# Interface review of a nanobody designed against a Dyadobacter CHRD domain-containing protein

Target, a CHRD domain-containing protein from Dyadobacter: MAFSCDDHVVPEEPTEEPVTAFTSTSAGLAFNLVIYNYTFGSLGMVPVMEHGIVRVNADVNSVGILPTVDDKKIISNEAAAVKIFGVFEVVTPELKKIYYRPYAILENGNVIYGNVNSIISNP

Starting nanobody, numbered sequentially along the chain: QVQLVESGGGSVQAGGSLRLSCAASGSTSNIYIMGWFRQAPGKEREGVAALYVDTGETYYANSVKGRFTVSLDNAKNTVYLQMNSLKPEDTALYYCAAFVLVSRDPKYEIPSVYWGQGTQVTVSA

The predicted pose of the binder on its target:
């Protein structure tokens, strides 16, 4: 006769905690516009209060510039969702090399960025 | 928000014509530019033609100047692309785009781009 009190707690599969993250970022020139596209790959539990593109205009020979929310923001009018978004700005003569990345400001104040890319605006 | 529905795609022989339509619905009063883009297999999406809604000014890619005409019917909120003298290299999925400029604060603007689903144009030699 064997008595066993198996208080075995098999761990549940780890609770997936989705995070707000971007999967792609690109830009193109068309007409007199710079058009940015970016994609949320996932959204976390903390609401996104604002999202869009941050960008810095820099010299054509510049390297390694990382735009932040303290730089120019191009803000989307759409609510965050797992999909592709687009925003734009008008090309002006002073635009040379644009460093850009997507950003999201969360309700808790955290800022999430995607990968930085650059595009040369035809001078 | 803006919804766009394209129509008018199809197959034609080189030298033929097609007319694409893009009907806009929703919050259309802030549309700044209506444009046409295309993407051929293995190529990047490129701008084809655009129209500034407030001025009527138009822009065309060099590859389509003189052959394509963009126009707007404000009463129907519909932009058109008349494509004449079509060439096999015009074969692509054609997208309508609406460039919306919304201002919540008179000091700055909130630009957004809305895309249609695309309509296929195939031009055979």
């Amino acid at each position: 006769m064997a008595f066993s009190c198996d208080d075995h707690v098999v761990p549940e599969e780890p609770t997936e905690e989705p995070v707000t993250a971007f999967t792609s970022t690109s830009a193109g020139l068309a007409f007199n516009l710079v058009i940015y596209n970016y994609t949320f790959g996932s959204l976390g539990m903390v609401p996104v209060m604002e999202h869009g593109i941050v960008r810095v205009n820099a010299d054509v020979n510049s390297v390694g510039i990382l735009p932040t929310v303290d730089d120019k923001k191009i803000i989307s009018n759409e609510a965050a969702a797992v999909k592709i978004f687009g925003v734009f700005e008008v090309v002006t003569p002073e635009l040379k090399k644009i460093y850009y990345r997507p950003y999201a400001i969360l309700e808790n104040g955290n800022v999430i960025y995607g990968n930085v890319n650059s595009i040369i605006s035809n001078p | 928000q803006v919804q766009l529905v394209e129509s008018g795609g199809g197959s034609v022989q080189a030298g033929g014509s097609l007319r694409l339509s893009c009907a806009a619905s929703g919050s259309t009063s802030n549309i700044y530019i209506m444009g046409w883009f295309r993407q051929a297999p293995g190529k990047e999406r490129e701008g084809v033609a655009a129209l500034y809604v407030d001025t009527g000014e138009t822009y065309y890619a060099n590859s389509v100047k003189g052959r394509f005409t963009v126009s707007l019917d404000n009463a129907k909120n519909t932009v058109y692309l008349q494509m004449n003298s079509l060439k096999p290299e015009d074969t692509a999925l054609y997208y309508c785009a609406a460039f919306v400029l919304v201002s919540r604060d008179p000091k700055y603007e909130i630009p957004s781009v809305y895309w249609g689903q695309g309509t296929q144009v195939t031009v055979s030699a």

All structures and binding outcomes described here were computed, and none was measured.

## CDR3 at the target's S76–E78 loop

Trial 1 made the CDR3 replacement S112R, which came out far behind the starting design in the prediction. The serine had formed a hydrogen bond to the backbone of target N77, whereas the arginine variant could not be placed reliably on the target. A serine must sit close to a backbone to make such a bond, so there may have been no room for a long, charged side chain.

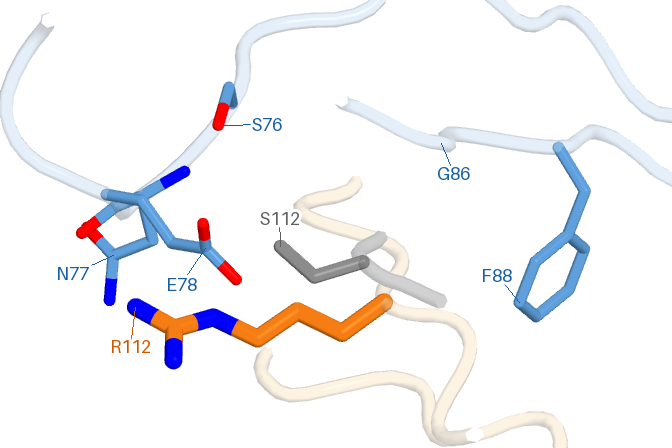
S112R near target S76, N77, E78, G86 and F88, with the old side chain in gray, the new one in orange and target residues in blue. Here and below, any dashes link polar atoms that lie close in one sampled model; the discussion ignores those that don't recur across predictions.

In trial 2, V100D/Y114M in CDR3 was computed to be unfavorable. Binder V100 had only grazed target F88, while Y114 had rested against target E78. No dependable complex emerged for the variant. A carboxylate beside a phenyl ring or the loss of the tyrosine's flat surface could each have been costly, but their effects were not separated.

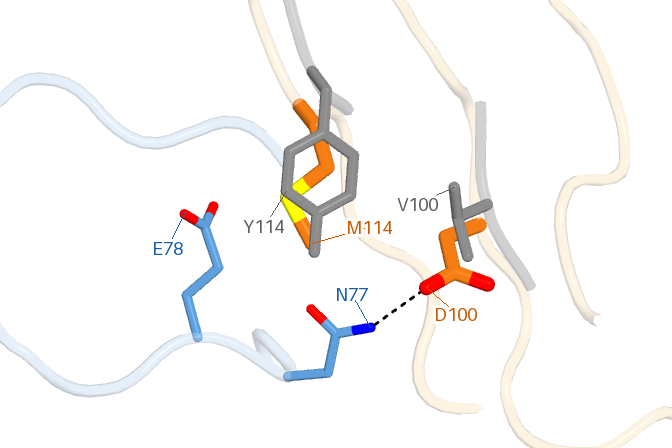
V100D/Y114M, shown with target N77 and E78.

## The hydrophobic patch of target F31, L33, I35 and F88

Trial 3 introduced A50W in CDR2 and was expected to reduce affinity sharply. The alanine's methyl group had lain against target F31, and with tryptophan the binding mode became uncertain. The target's ring probably already filled the space that an indole would need.

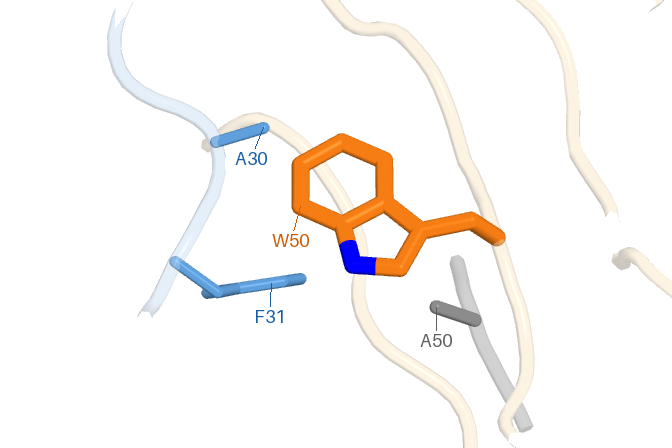
A50W beside target A30 and F31.

F99H in CDR3, the replacement in trial 4, fell far behind in the prediction. Binder F99 had spanned target L33, I35 and F88, all nonpolar. Histidine kept a ring but brought polar nitrogens that this surface may have been unable to satisfy. The variant gave no reliable structure in which to check that idea.

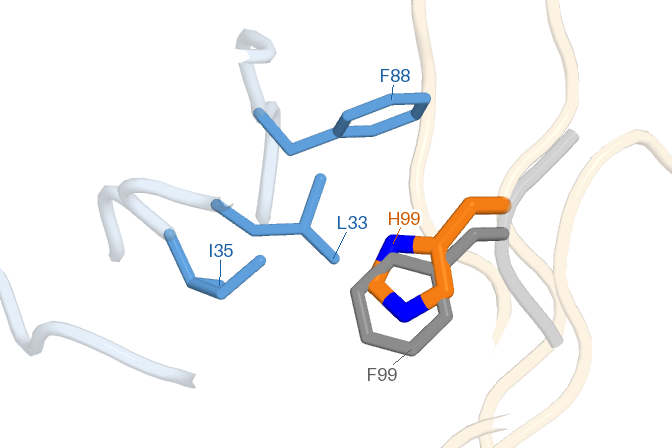
F99H with target L33, I35 and F88.

Trial 5 tested F99A, which was computed to be strongly unfavorable. Again the nanobody had no well-defined placement. A methyl group could hardly cover target L33, I35 and F88 as the phenyl ring had, and the starting design apparently depended on that coverage.

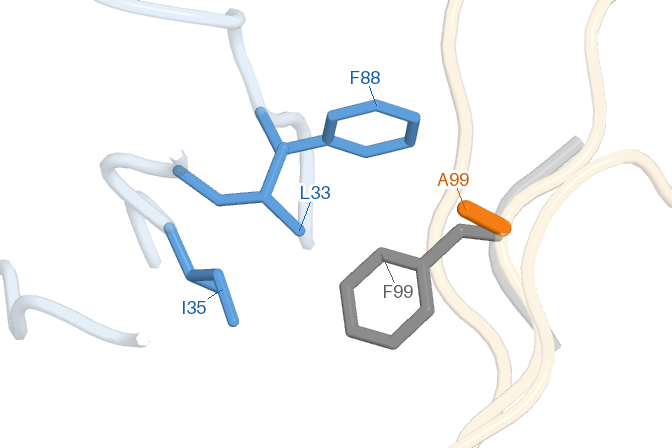
F99A facing target L33, I35 and F88.

With F99W in trial 6, a large reduction in affinity was expected. The phenylalanine's contacts with target L33, I35 and F88 gave way to an unresolved binding mode. Since tryptophan is also aromatic and largely nonpolar, its size or shape was the likelier problem. The starting design remained the running best.

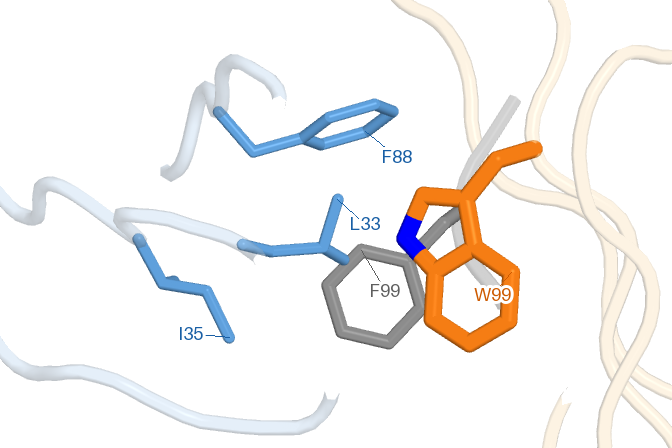
F99W alongside target L33, I35 and F88.

## CDR2 and CDR3 around the target's N32 and N77 loops

Trial 7 placed Y59R in CDR2 and came out ahead in the prediction. The tyrosine had leaned on target F31, while the arginine only brushed F31 and N32. Binder Y52, which had started with a hydrogen bond to target N32, now also lay snugly against it. A flexible side chain at 59 may have let its neighbor settle, although the contacts explained the gain only weakly. Y59R was carried forward in the running best.

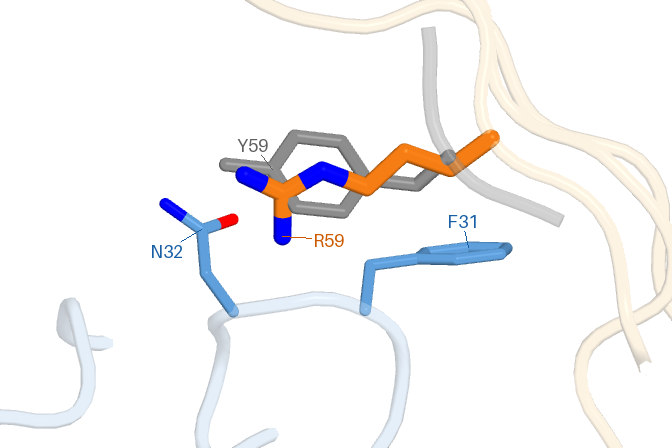
Y59R next to target F31 and N32.

The CDR3 replacement I110R, in trial 8, was expected to enhance affinity. In the running best, the isoleucine had contacted target N77; arginine kept that contact and reached I75 as well. Binder R59 also closed onto target N32, and binder V102 onto N77. Arginine's long aliphatic stem can lie along a surface while its charged tip stays in water, which may have suited this site. The running best became Y59R/I110R.

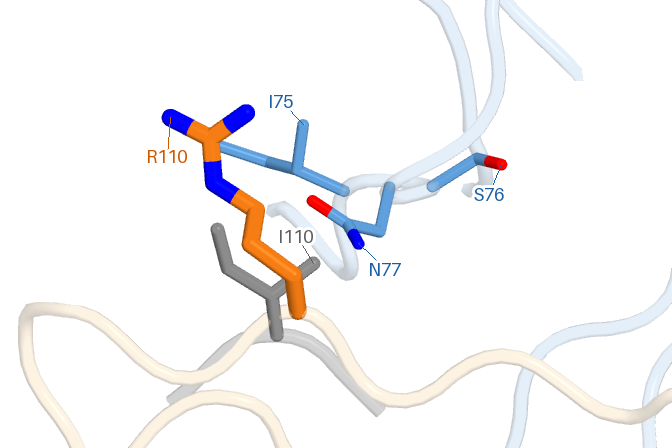
I110R with target I75, S76 and N77.

## Aromatic and polar contacts across the binding face

Trial 9 combined F99W/V100G, and the pair was computed to be highly unfavorable. Tryptophan kept the contacts with target L33, I35 and F88 and added F31, while glycine, like valine, only skimmed F88. However, binder I33 lost target L33, and binder Y52 lost both its hydrogen bond and its close fit with N32. The indole may have pushed these neighbors away, consistent with trial 6, though a contribution from the glycine could not be excluded.

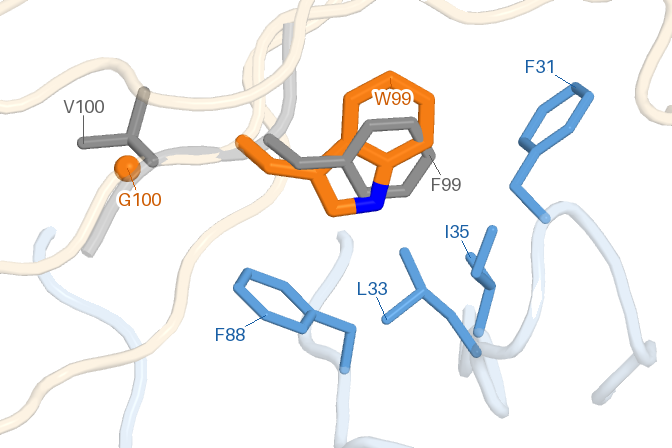
F99W/V100G among target F31, L33, I35 and F88.

Y114F left the prediction essentially unchanged in trial 10 and was not adopted. Phenylalanine rested against target E78 as tyrosine had, and binder P111 picked up a contact with target V87. The ring seemed sufficient here, with the hydroxyl adding little.

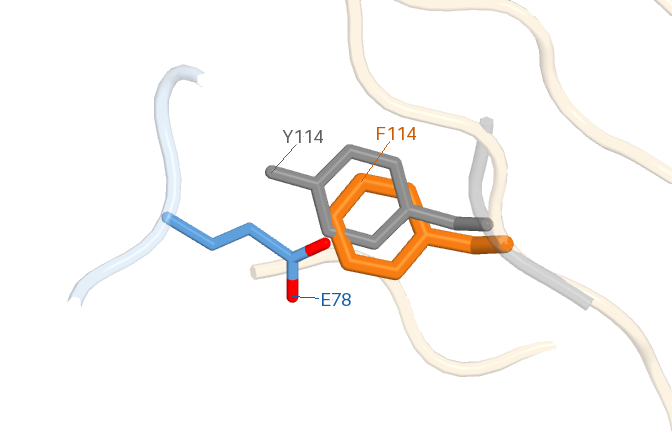
Y114F beside target E78.

Trial 11 repeated F99A, now on Y59R/I110R, and came out about level in the prediction. Alanine still touched target F88 but gave up L33 and I35, and binder R59 slipped off target N32. The contrast with trial 5 suggested that the arginine replacements had made the interface less dependent on this ring. The cost of a replacement can thus change as the rest of a design changes. F99 stayed in the running best.

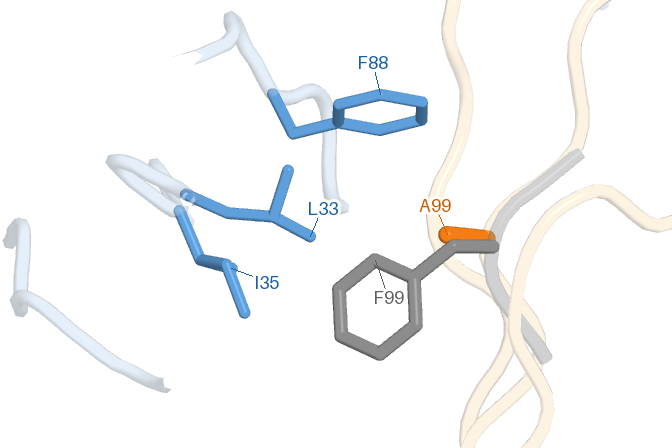
F99A shown against target L33, I35 and F88.

In trial 12, S112Y was expected to reduce affinity greatly. The tyrosine lay against target S76, but the serine's hydrogen bond to the N77 backbone was gone. Binder V102 and R110 also lost N77, and R59 lost target N32, although binder Y32 gained a hydrogen bond to N32. Together with trial 1, this suggested that bulk at 112 kept CDR3 from seating closely against the N77 loop.

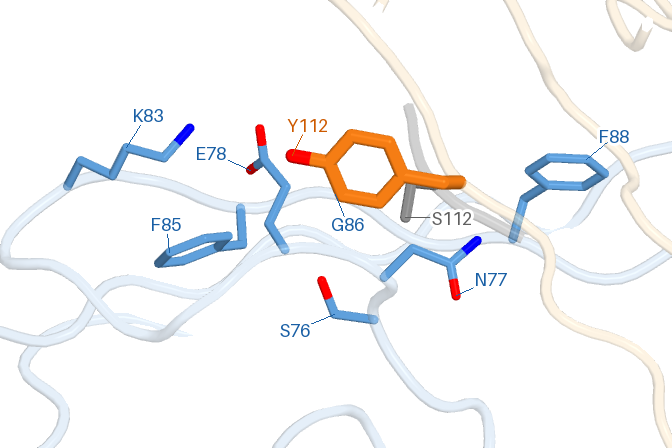
S112Y with target S76, N77, E78, K83, F85, G86 and F88.

Trial 13, Y52R in CDR2, was computed to be roughly neutral and was not kept. The tyrosine had lain against target N32 and hydrogen-bonded to it, whereas arginine found no lasting partner. Binder I33 also parted from target L33, and R59 from N32. That these losses mattered so little implied that the N32 contacts were secondary in this design, and that their loss alone probably did not explain trial 9.

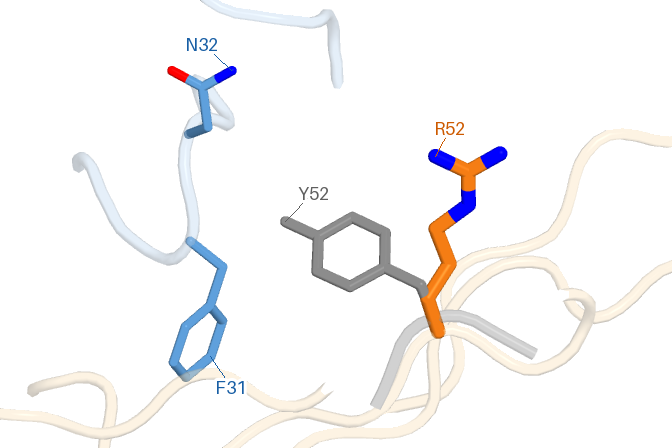
Y52R near target F31 and N32.

Y32R/V100G, spanning CDR1 and CDR3, came out behind in the prediction in trial 14. Binder Y32 had rested on target F88, but arginine made no stable contact, and position 100 still only grazed F88. Elsewhere, binder K107 gained hydrogen bonds to the backbones of target D70 and K73, and Y108 settled against K73. Meanwhile binder V102 and R110 lost target N77, and S112 lost its bond to that residue's backbone. The missing aromatic contact and serine bond may have outweighed the gains, but neither replacement was tested alone.

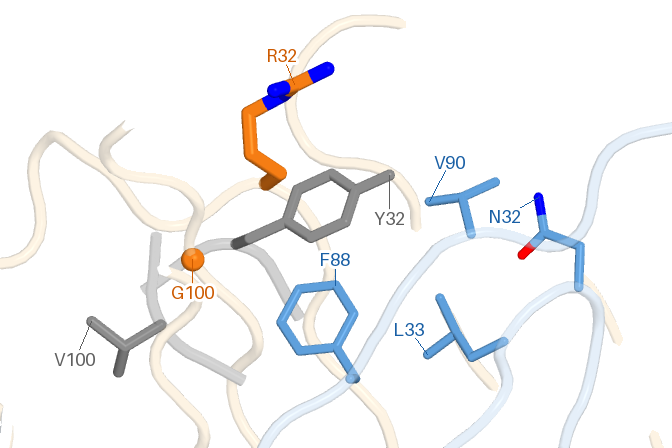
Y32R/V100G with target N32, L33, F88 and V90.

Trial 15 made V113G in CDR3, with a computed effect that was unfavorable. Glycine preserved the main-chain hydrogen bond with target G86 but lacked the valine's nonpolar contacts with G86, V87 and F88. Binder framework residue R45 gained a hydrogen bond to target N37, while R59 lost N32. A side chain at 113 probably helped both by covering the target strand and by restraining the binder's backbone.

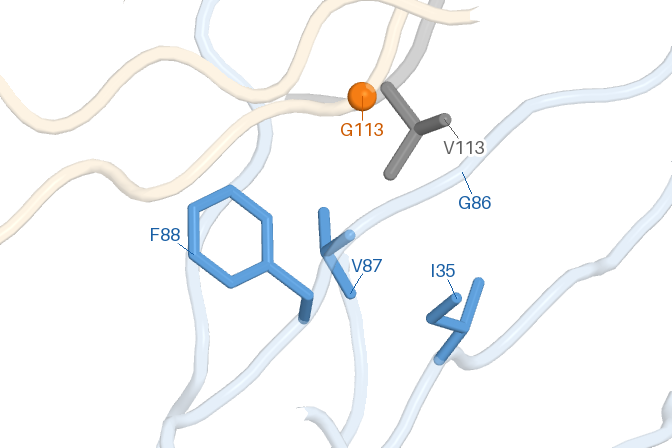
V113G beside target I35, G86, V87 and F88.

For R59I in trial 16, no appreciable change in affinity was expected. Isoleucine contacted target F31 where arginine had contacted N32, and binder Y52 lost its hydrogen bond and close contact with N32. The gain in trial 7 may therefore have owed more to removing tyrosine than to adding a charge or seating Y52. The running best was still Y59R/I110R.

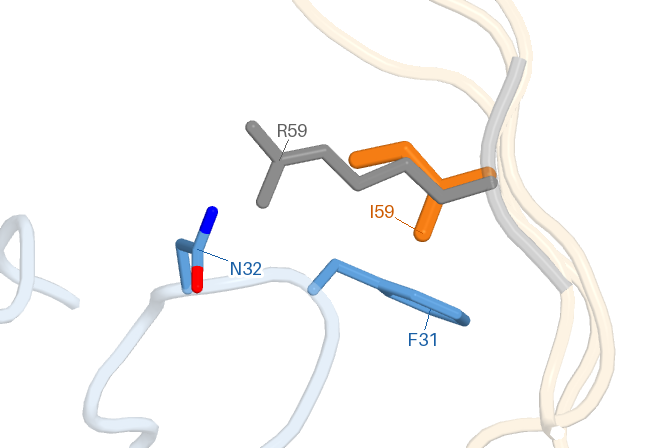
R59I with target F31 and N32.

## CDR3 along the target's K72–I75 and G86–V90 strands

Trial 17 paired P111A/V113L and came out ahead in the prediction. Proline had touched target I74 and F88 and shared a main-chain hydrogen bond with F88. Alanine gave up I74, kept both F88 interactions and added a main-chain bond with target I75, plausibly because it has the backbone NH that proline lacks. Leucine retained the bond and contact with target G86, though not the valine's contacts with V87 and F88.

Binder K107 also bonded to the backbones of target D70 and K73, and Y108 met K73, while V102 and R110 let go of target N77. These shifts resembled trial 14, but here binder S112 kept its bond and Y32 stayed on F88. Fuller strand pairing was a likely source of the gain, although neither replacement could be credited alone. Both entered the running best.

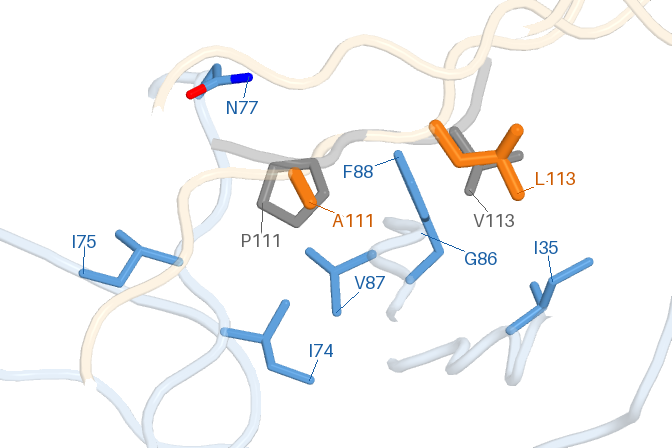
P111A/V113L with target I35, I74, I75, N77, G86, V87 and F88.

In trial 18, E109L in CDR3 was computed to make little difference. The glutamate had lain against target K72 and formed a salt bridge with it, but also sat near the like-charged target E89. Leucine touched K72, I74 and E89 and kept the main-chain bonds with target K73 and I75, and binder V102 regained N77. Added nonpolar contact and relief of repulsion may have offset the lost salt bridge. E109 was retained.

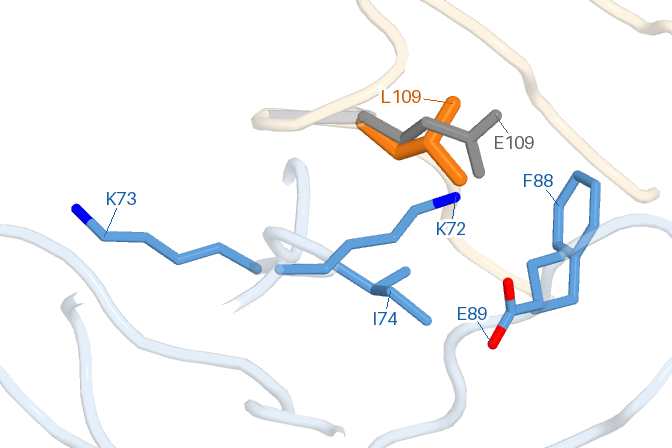
E109L among target K72, K73, I74, F88 and E89.

## The interface as a whole

The best design overall carried Y59R/I110R/P111A/V113L. It came out far ahead of the starting nanobody in the prediction, and its interface was modelled with confidence.

Final nanobody: QVQLVESGGGSVQAGGSLRLSCAASGSTSNIYIMGWFRQAPGKEREGVAALYVDTGETRYANSVKGRFTVSLDNAKNTVYLQMNSLKPEDTALYYCAAFVLVSRDPKYERASLYWGQGTQVTVSA

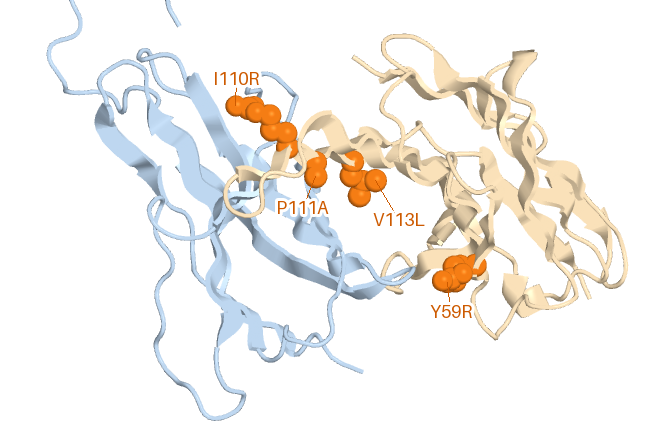
The whole final complex, with the target in pale blue, the binder in pale orange and the side chains that differ from the start as orange spheres.

The predictions favored a CDR3 whose backbone paired with the target's strands, with binder 107, 109 and 111 along target K73 and I75, and binder 111 and 113 along F88 and G86. Alanine at 111 and leucine at 113 suited this arrangement as a pair. Position 110 did better with arginine than isoleucine, and 112 favored a small serine bonded to the backbone of target N77.

Beside the strands, the modelled interface covered target F31, L33, I35 and F88 with binder Y32, I33, A50, F99 and framework F37, although I33 and F37 were never varied. Alanine was preferred to tryptophan at 50, and nothing tried at 99 surpassed phenylalanine. There was more freedom at 52 (tyrosine or arginine), 59 (arginine or isoleucine), 109 (glutamate or leucine) and 114 (tyrosine or phenylalanine).

The predictions argued against bulk at binder 50 or 112, histidine or tryptophan at 99, and glycine at 113, as well as the pairs V100D/Y114M and Y32R/V100G. Alanine at 99 was tolerated only once Y59R/I110R was present. Overall, they favored extending the backbone pairing while preserving the serine bond to target N77 and a closely fitted nonpolar cover over F31 and F88.